# Substitutions in a minibinder against a coenzyme PQQ synthesis protein

The target is a coenzyme PQQ synthesis protein from Cyanobacteriota, possibly a single domain of it.

Target sequence: MLELTTKIVQKEDLIAANLGNEVMMMSLETDNYFALDSVGSEIWHLIQHPVTIAEICAALQERYAVSADTCLADTQAFLQRMIDEKVAHVVES

Starting binder: MSKKLEKLERALKDLESGGEEIVVEYLPLPKIKNDEGSKFSEEKKKKMFKELKKEIEEKIKELQ

Co-folded model of the target and the binder:
């Protein structure tokens, strides 16, 4: 379960490219290709190093007019999808 | 290492063929932006494939 103190980081075996504010990734593990919109790409860049979900939400709320509850729910859902697709993972303490 | 290089070389071949059989999964955040369609236009997708090719080529150089 993803909580505010959970740390997330990018999986290592990925090739990523940037164009403007958007990202495309290819997983060497799964051979799948993924595209991220501008908000997803911001989260992707934030998790280049382990960061907590709370830190991600704080960064997003500085840029977007979004409530804390909405930001948390969207971020949790997005990160869970990235974990399910093996492009990000939880950092275990 | 040779396994990783083989996967990179196969990906490069797929992209050099134009990437027509590549399925791209889109992972948008709809509520923060309230934006429905986030698929790349065909033009942007081709540009992004070109950028991904460059990253793969660079990674291959690093491994050789």
């Amino acid at each position: 379960m993803l909580e505010l103190t959970t740390k997330i980081v990018q999986k290592e075996d990925l090739i990523a490219a940037n164009l403007g504010n958007e990202v495309m990734m290819m997983s060497l593990e799964t051979d799948n290709y993924f595209a991220l919109d501008s908000v997803g790409s911001e989260i992707w860049h934030l998790i280049q190093h382990p960061v907590t979900i709370a830190e991600i939400c704080a960064a997003l709320q500085e840029r977007y007019a979004v409530s804390a509850d909405t930001c948390l729910a969207d971020t949790q859902a997005f990160l869970q999808r990235m974990i399910d697709e093996k492009v990000a993972h939880v950092v275990e303490s | 290492m040779s396994k990783k290089l083989e996967k990179l070389e196969r990906a490069l071949k797929d992209l050099e063929s134009g990437g027509e059989e590549i399925v791209v999964e889109y992972l948008p955040l709809p509520k923060i932006k309230n934006d429905e369609g986030s698929k790349f236009s065909e033009e942007k997708k081709k540009k992004m494939f070109k950028e991904l090719k460059k990253e793969i080529e660079e990674k291959i150089k690093e491994l050789q």

All structures and outcomes described here were predicted by computation, and none was measured experimentally.

## Round 1: I32→L/F40→L

I32→L/F40→L left predicted binding essentially unchanged. Binder loop residue 32 kept its backbone hydrogen bond to target D74 and its contact with V39, while trading Y64 and C71 for V66. The smaller binder L40 only grazed target M24 and A35, suggesting that the phenylalanine ring contributed little. The starting design remained the parent.

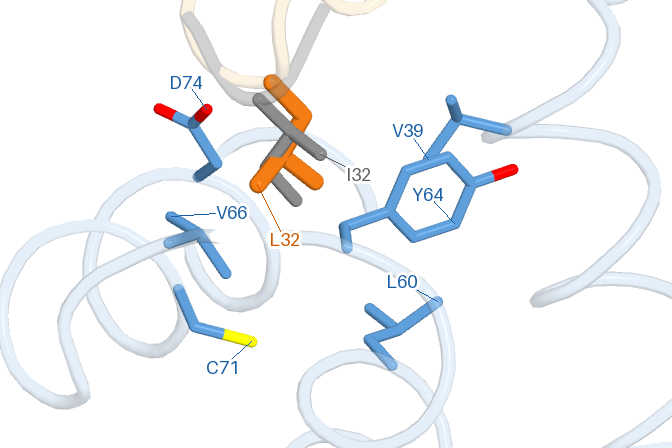
I32→L beside target V39, Y64, V66, C71 and D74, with the old side chain gray, the new one orange and target residues blue. In every panel, a dashed line is a polar contact in that particular model; the text counts only contacts that most of the models share.

## Round 2: I22→K/V24→F/L27→F

I22→K/V24→F/L27→F was computed to be strongly unfavorable and was discarded. Binder K22 still met target Y33, and F27, in the binder's strand, added target F78 and M82. Binder F24, however, lost the valine's contacts with target F34 and A35. The ring may have fitted poorly beside the paired strands, although any of the substitutions could have contributed.

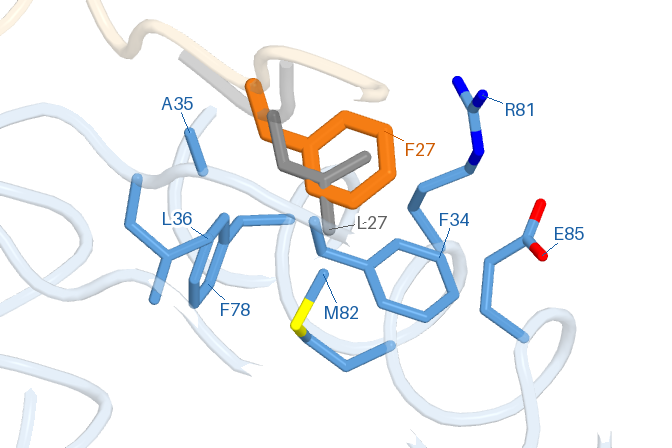
L27→F among target F34, L36, F78, R81 and M82.

## Round 3: L29→V/E55→W

Predicted binding was weaker with L29→V/E55→W, so the parent stood. Binder L29 had reached from its loop to target V39, I43, D74 and F78, and the shorter valine fell short of I43. On the binder's second helix, W55 left target A17 for L14 and I15, while binder K59 lost I15. Incomplete filling of the hydrophobic pocket around position 29 was one plausible cost.

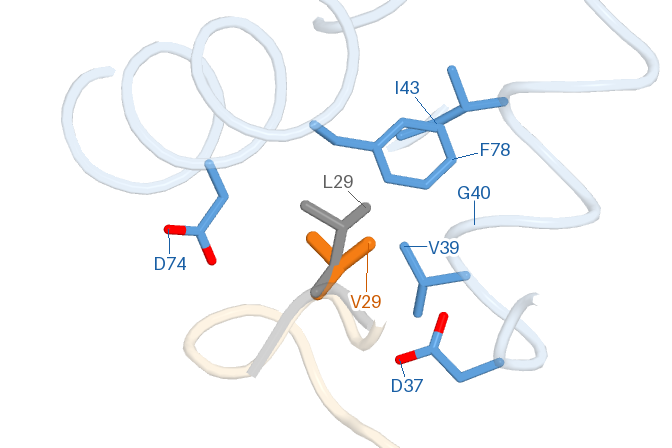
L29→V near target D37, V39, I43, D74 and F78.

## Round 4: K45→I/M48→H/L52→Y

K45→I/M48→H/L52→Y, all in the second helix, was predicted to destabilize the complex and was dropped. Binder I45 had no lasting target contact. Binder H48 hydrogen-bonded to target E22, and Y52 to the backbone of target I15 and M26, but binder L8 lost target I15 and L28. The new polar groups may not have repaid the cost of shedding water, or the tyrosine may have crowded the first helix.

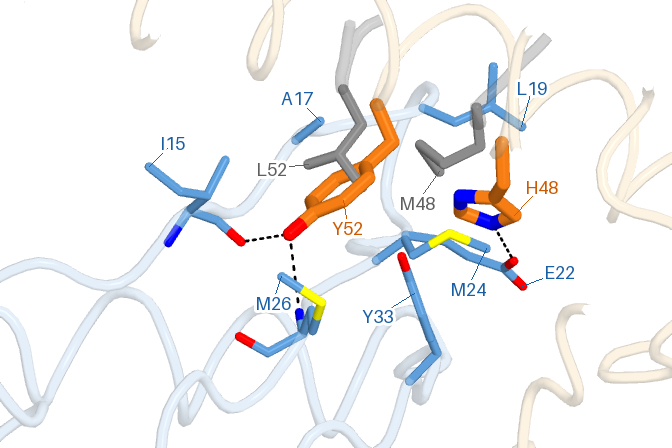
L52→Y and M48→H against target I15, A17, L19, E22, M24, M26 and Y33.

## Round 5: I22→Q/F49→Y

I22→Q/F49→Y weakened predicted binding and was not kept. Both binder residues retained their partners, target Y33 for position 22 and M24 for position 49, so local contacts did not explain the result. Elsewhere, binder V24 lost target A35, binder L29 lost target I43, and binder K31 lost its backbone hydrogen bond to target D74, hinting at a wider shift.

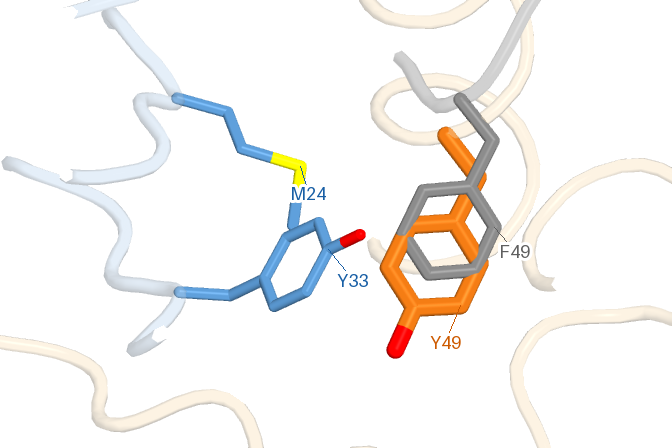
F49→Y beside target M24 and Y33.

## Round 6: E25→D/L29→F/E55→D

The combination E25→D/L29→F/E55→D was computed to be unfavorable, leaving the parent in place. Binder D25 preserved strand pairing but lost the salt bridge to target R81, while still lying near the like-charged E85. Binder D55 made only glancing contact. Binder F29 reached further, to target L60 and T75, yet binder K31 and I32 lost their backbone hydrogen bonds to target D74. The ring may have filled the pocket at the expense of the loop's fit.

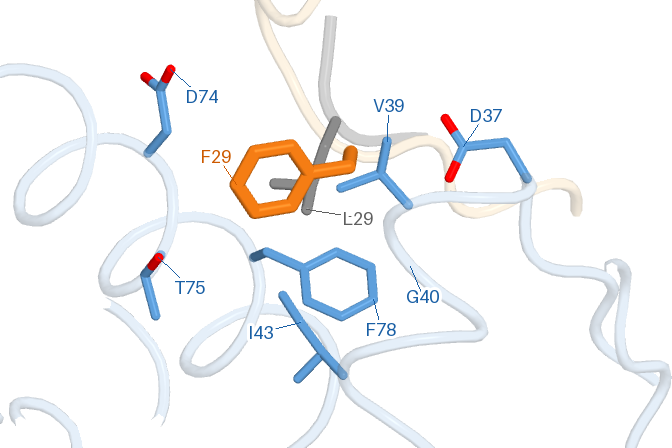
L29→F among target V39, I43, D74, T75 and F78.

## Round 7: I22→V/K47→A

With I22→V/K47→A, predicted binding stayed about the same, and the parent was retained. Binder V22 touched target Y33 as isoleucine had, whereas binder A47 largely gave up the lysine's contact with target L19. Both positions apparently tolerated a shorter side chain.

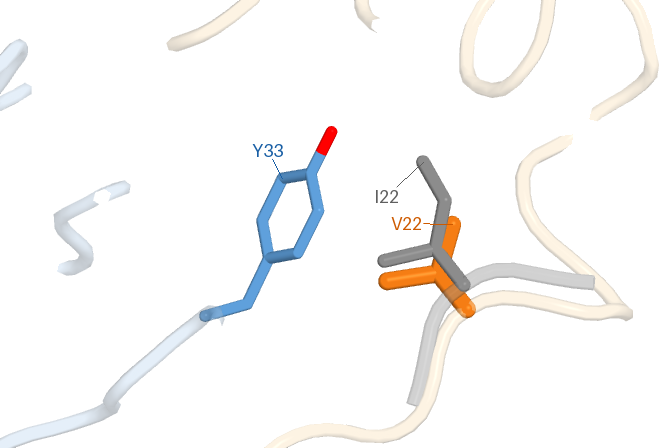
I22→V next to target Y33.

## Round 8: L27→M/K33→N

L27→M/K33→N was predicted to stabilize the complex and became the new parent. Binder M27 kept the leucine's contacts with target F34, L36 and R81 and added F78, M82 and E85. Binder N33 gave up target Y64 but hydrogen-bonded to D37.

Phenylalanine at position 27 had also reached target F78 and M82 in round 2, so reach alone did not guarantee a gain. Flexible methionine may have fitted more easily, though its effect could not be separated from the asparagine's.

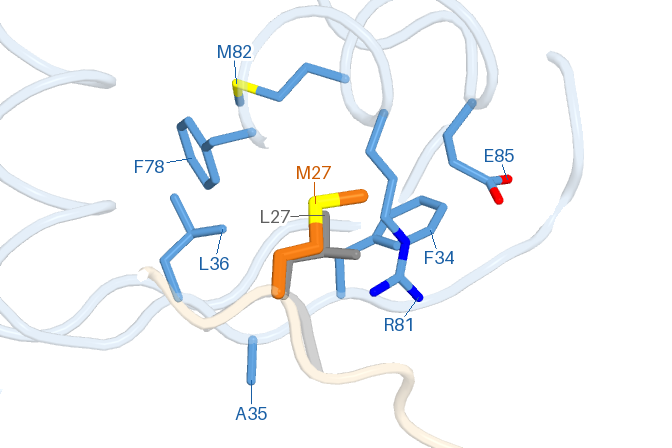
L27→M among target F34, L36, F78, R81, M82 and E85.

## Round 9: V24→Q/E55→F

Predicted binding was much weaker after V24→Q/E55→F, and the pair was rejected. Binder V24 had nestled among target M24, Y33, F34 and A35, whereas glutamine merely brushed Y33. Binder F55 moved from target A17 to I15. As in round 2, replacing the valine cost contacts, suggesting that this mostly nonpolar patch suited a compact hydrophobic side chain.

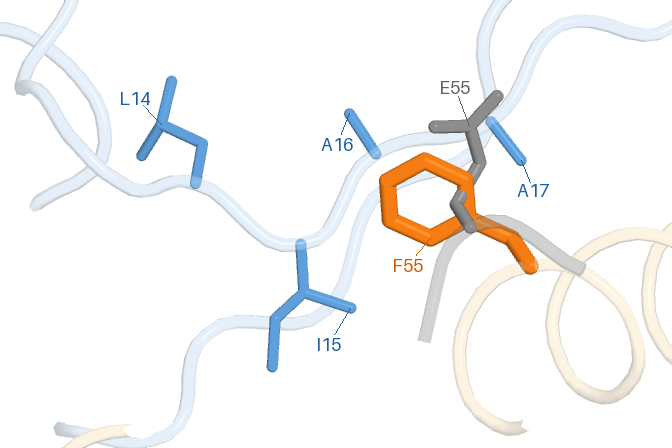
E55→F near target L14, I15, A16 and A17.

## Round 10: G19→P/P28→A/E36→P

G19→P/P28→A/E36→P gave stronger predicted binding and was carried forward as the parent. Neither new proline had sustained contact with the target. Binder A28 settled against target D37, which P28 had only skimmed, and binder M27 gained a backbone hydrogen bond to the same residue.

Unlike proline, alanine has a backbone NH and allows more conformations, which may have helped extend the strand pairing. The new prolines may instead have helped by stiffening their loops.

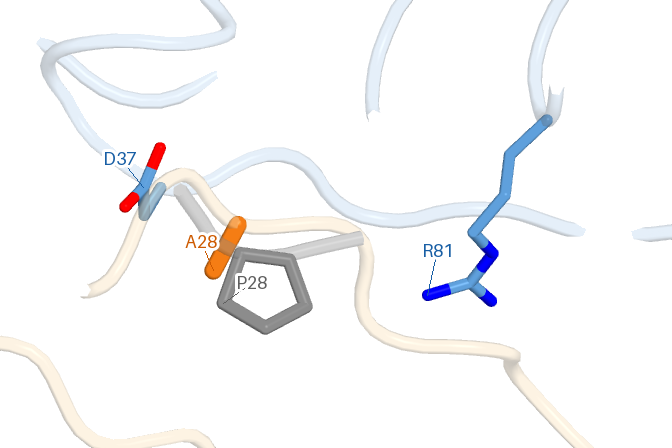
P28→A beside target D37 and R81.

## Round 11: M27→N/N33→V/E55→F

M27→N/N33→V/E55→F was predicted to destabilize the complex severely, so the parent stayed. Binder N27 lost methionine's whole set of side-chain contacts, along with the backbone bonds to target A35 and D37. Binder V33 kept target V39 but could not make the asparagine's hydrogen bonds to D37 and S38, and binder F55 again moved to target I15. A short polar residue at 27 probably served this largely hydrophobic site poorly.

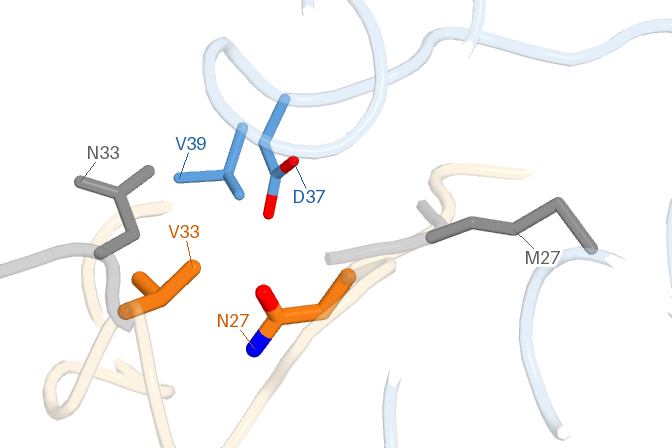
M27→N and N33→V near target D37 and V39, with the old binder laid onto the new pose.

## Round 12: L8→Y/L29→F/E55→D

L8→Y/L29→F/E55→D was computed to be highly unfavorable and was set aside. In the first helix, binder Y8 retained target I15 and L28. Binder F29 again reached target L60 and T75, while binder M27 lost target F78 and binder D55 hardly engaged the target. With round 6, this suggested that a ring at 29 disturbed its neighbors, but both rounds also included E55→D.

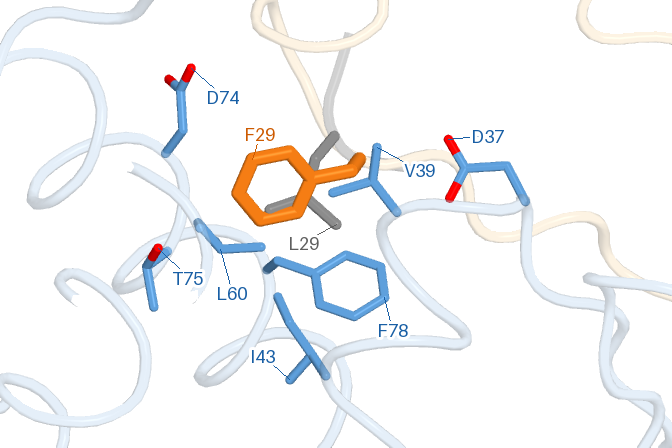
L29→F among target V39, I43, L60, D74, T75 and F78.

## Round 13: E25→Y/F40→H/K47→N

E25→Y/F40→H/K47→N was computed to be roughly neutral and did not replace the parent. Binder Y25 kept the backbone bonds to target Y33 and A35 and added contact with N32. It gave up both the attraction to target R81 and the repulsion from E85, which may have offset each other. Binder H40 lost steady contact, and N47 still touched target L19, consistent with the earlier tolerance at both positions.

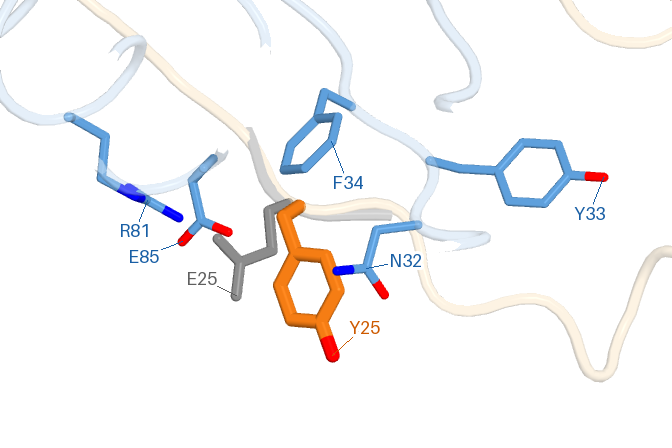
E25→Y near target N32, Y33, F34, R81 and E85.

## Round 14: K4→H/L8→V/L29→R

Predicted binding fell sharply with K4→H/L8→V/L29→R, which was discarded. Binder H4 replaced a salt bridge to target D13 with a hydrogen bond, and V8 kept the leucine's partners. Binder R29 formed a salt bridge with target D37 but abandoned V39, I43, D74 and F78, and binder M27 lost its backbone bond to D37. The new charge pair probably could not make up for a vacated hydrophobic pocket.

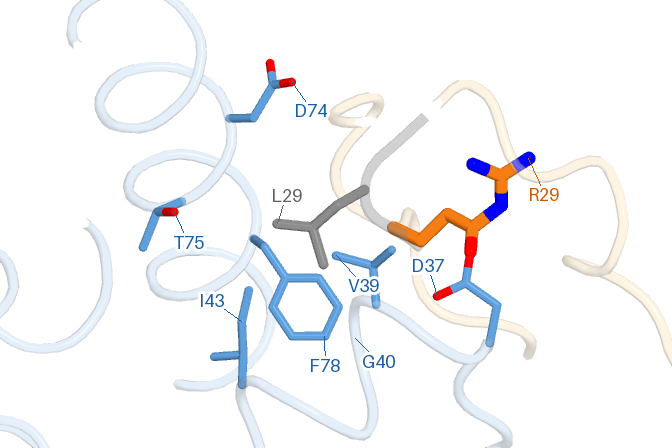
L29→R near target D37, V39, I43, D74 and F78.

## Round 15: K7→Y/V24→A/E51→H

For K7→Y/V24→A/E51→H, predicted binding was far weaker, and the parent was kept. Binder Y7 lay against target M26, L28 and D31 but lost the lysine's salt bridge to D31. Binder position 51 remained peripheral. Binder A24 retained only target Y33, suggesting that alanine was too small to cover the patch that valine had occupied.

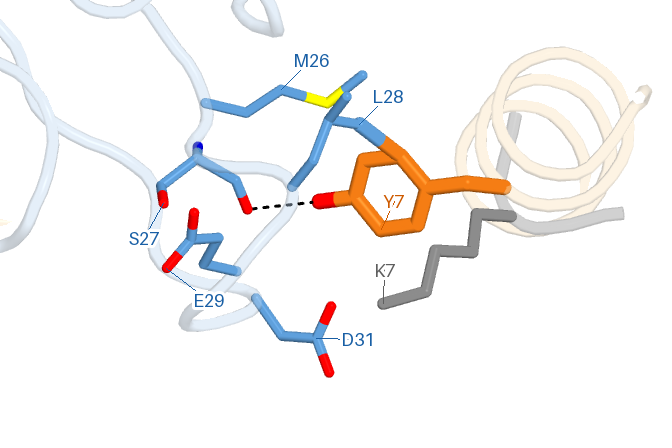
K7→Y beside target M26, S27, L28, E29 and D31.

## Round 16: L29→N/N33→Q/E55→L

L29→N/N33→Q/E55→L was predicted to destabilize the complex greatly and was not adopted. Binder N29 added a hydrogen bond to target D37 but lost I43 and D74. The longer Q33 no longer hydrogen-bonded to target D37 or S38. Binder L55 gained target I15 as binder K59 lost it. Once more, a polar contact at 29 seemed a poor exchange for leucine's hydrophobic fit.

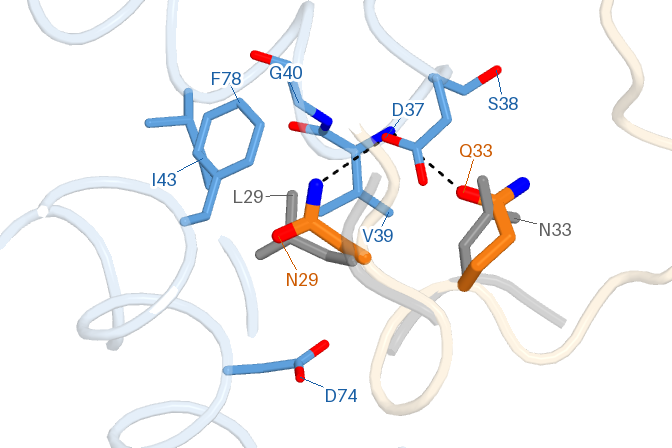
L29→N and N33→Q near target D37, S38, V39, I43, D74 and F78.

## The final design

The best design by prediction was the parent from round 10, which carried G19→P/L27→M/P28→A/K33→N/E36→P relative to the start. Its interface was modelled with confidence.

Final binder: MSKKLEKLERALKDLESGPEEIVVEYMALPKINNDPGSKFSEEKKKKMFKELKKEIEEKIKELQ

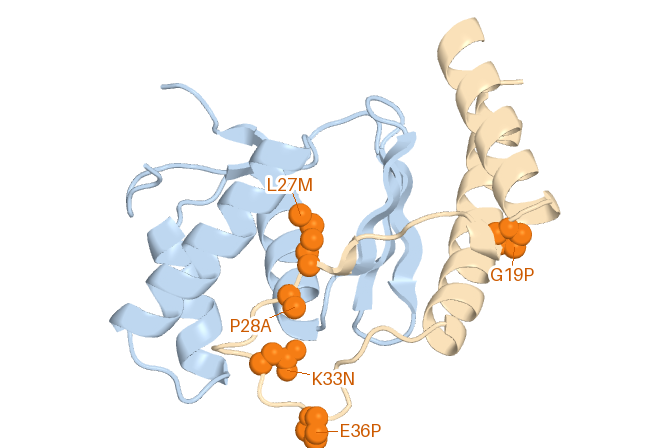
The whole final complex, with the target pale blue, the binder pale orange and side chains that differ from the start as orange spheres.

## What this target wants from a binder

The predictions favored a binder strand paired through its backbone with target Y33, A35 and D37, supported by well-fitted hydrophobic side chains. At binder position 24, that meant valine against target M24, Y33, F34 and A35. At 27, it meant methionine spanning target F34, L36, F78 and M82. At 29, it meant leucine among target V39, I43 and F78. Alanine at 28 and a hydrogen-bonding asparagine at 33 accompanied the gains, as did prolines at 19 and 36.

The favored designs also kept the backbone bonds from binder 31 and 32 to target D74, nonpolar M48, F49 and L52 over the target's strands, and K4 and K7 near target D13 and D31. Binder positions 25, 32, 40 and 47 tolerated some change, as did valine at 22.

The predictions argued against larger, smaller or polar replacements at binder 24 and 29, and against phenylalanine or asparagine at 27. Every replacement of binder E55 also came with weaker predicted binding, but always alongside a change at 24, 27 or 29, so its own role remained unclear. Because substitutions were always made in groups, these preferences were inferred from recurring patterns, with no single residue tested alone.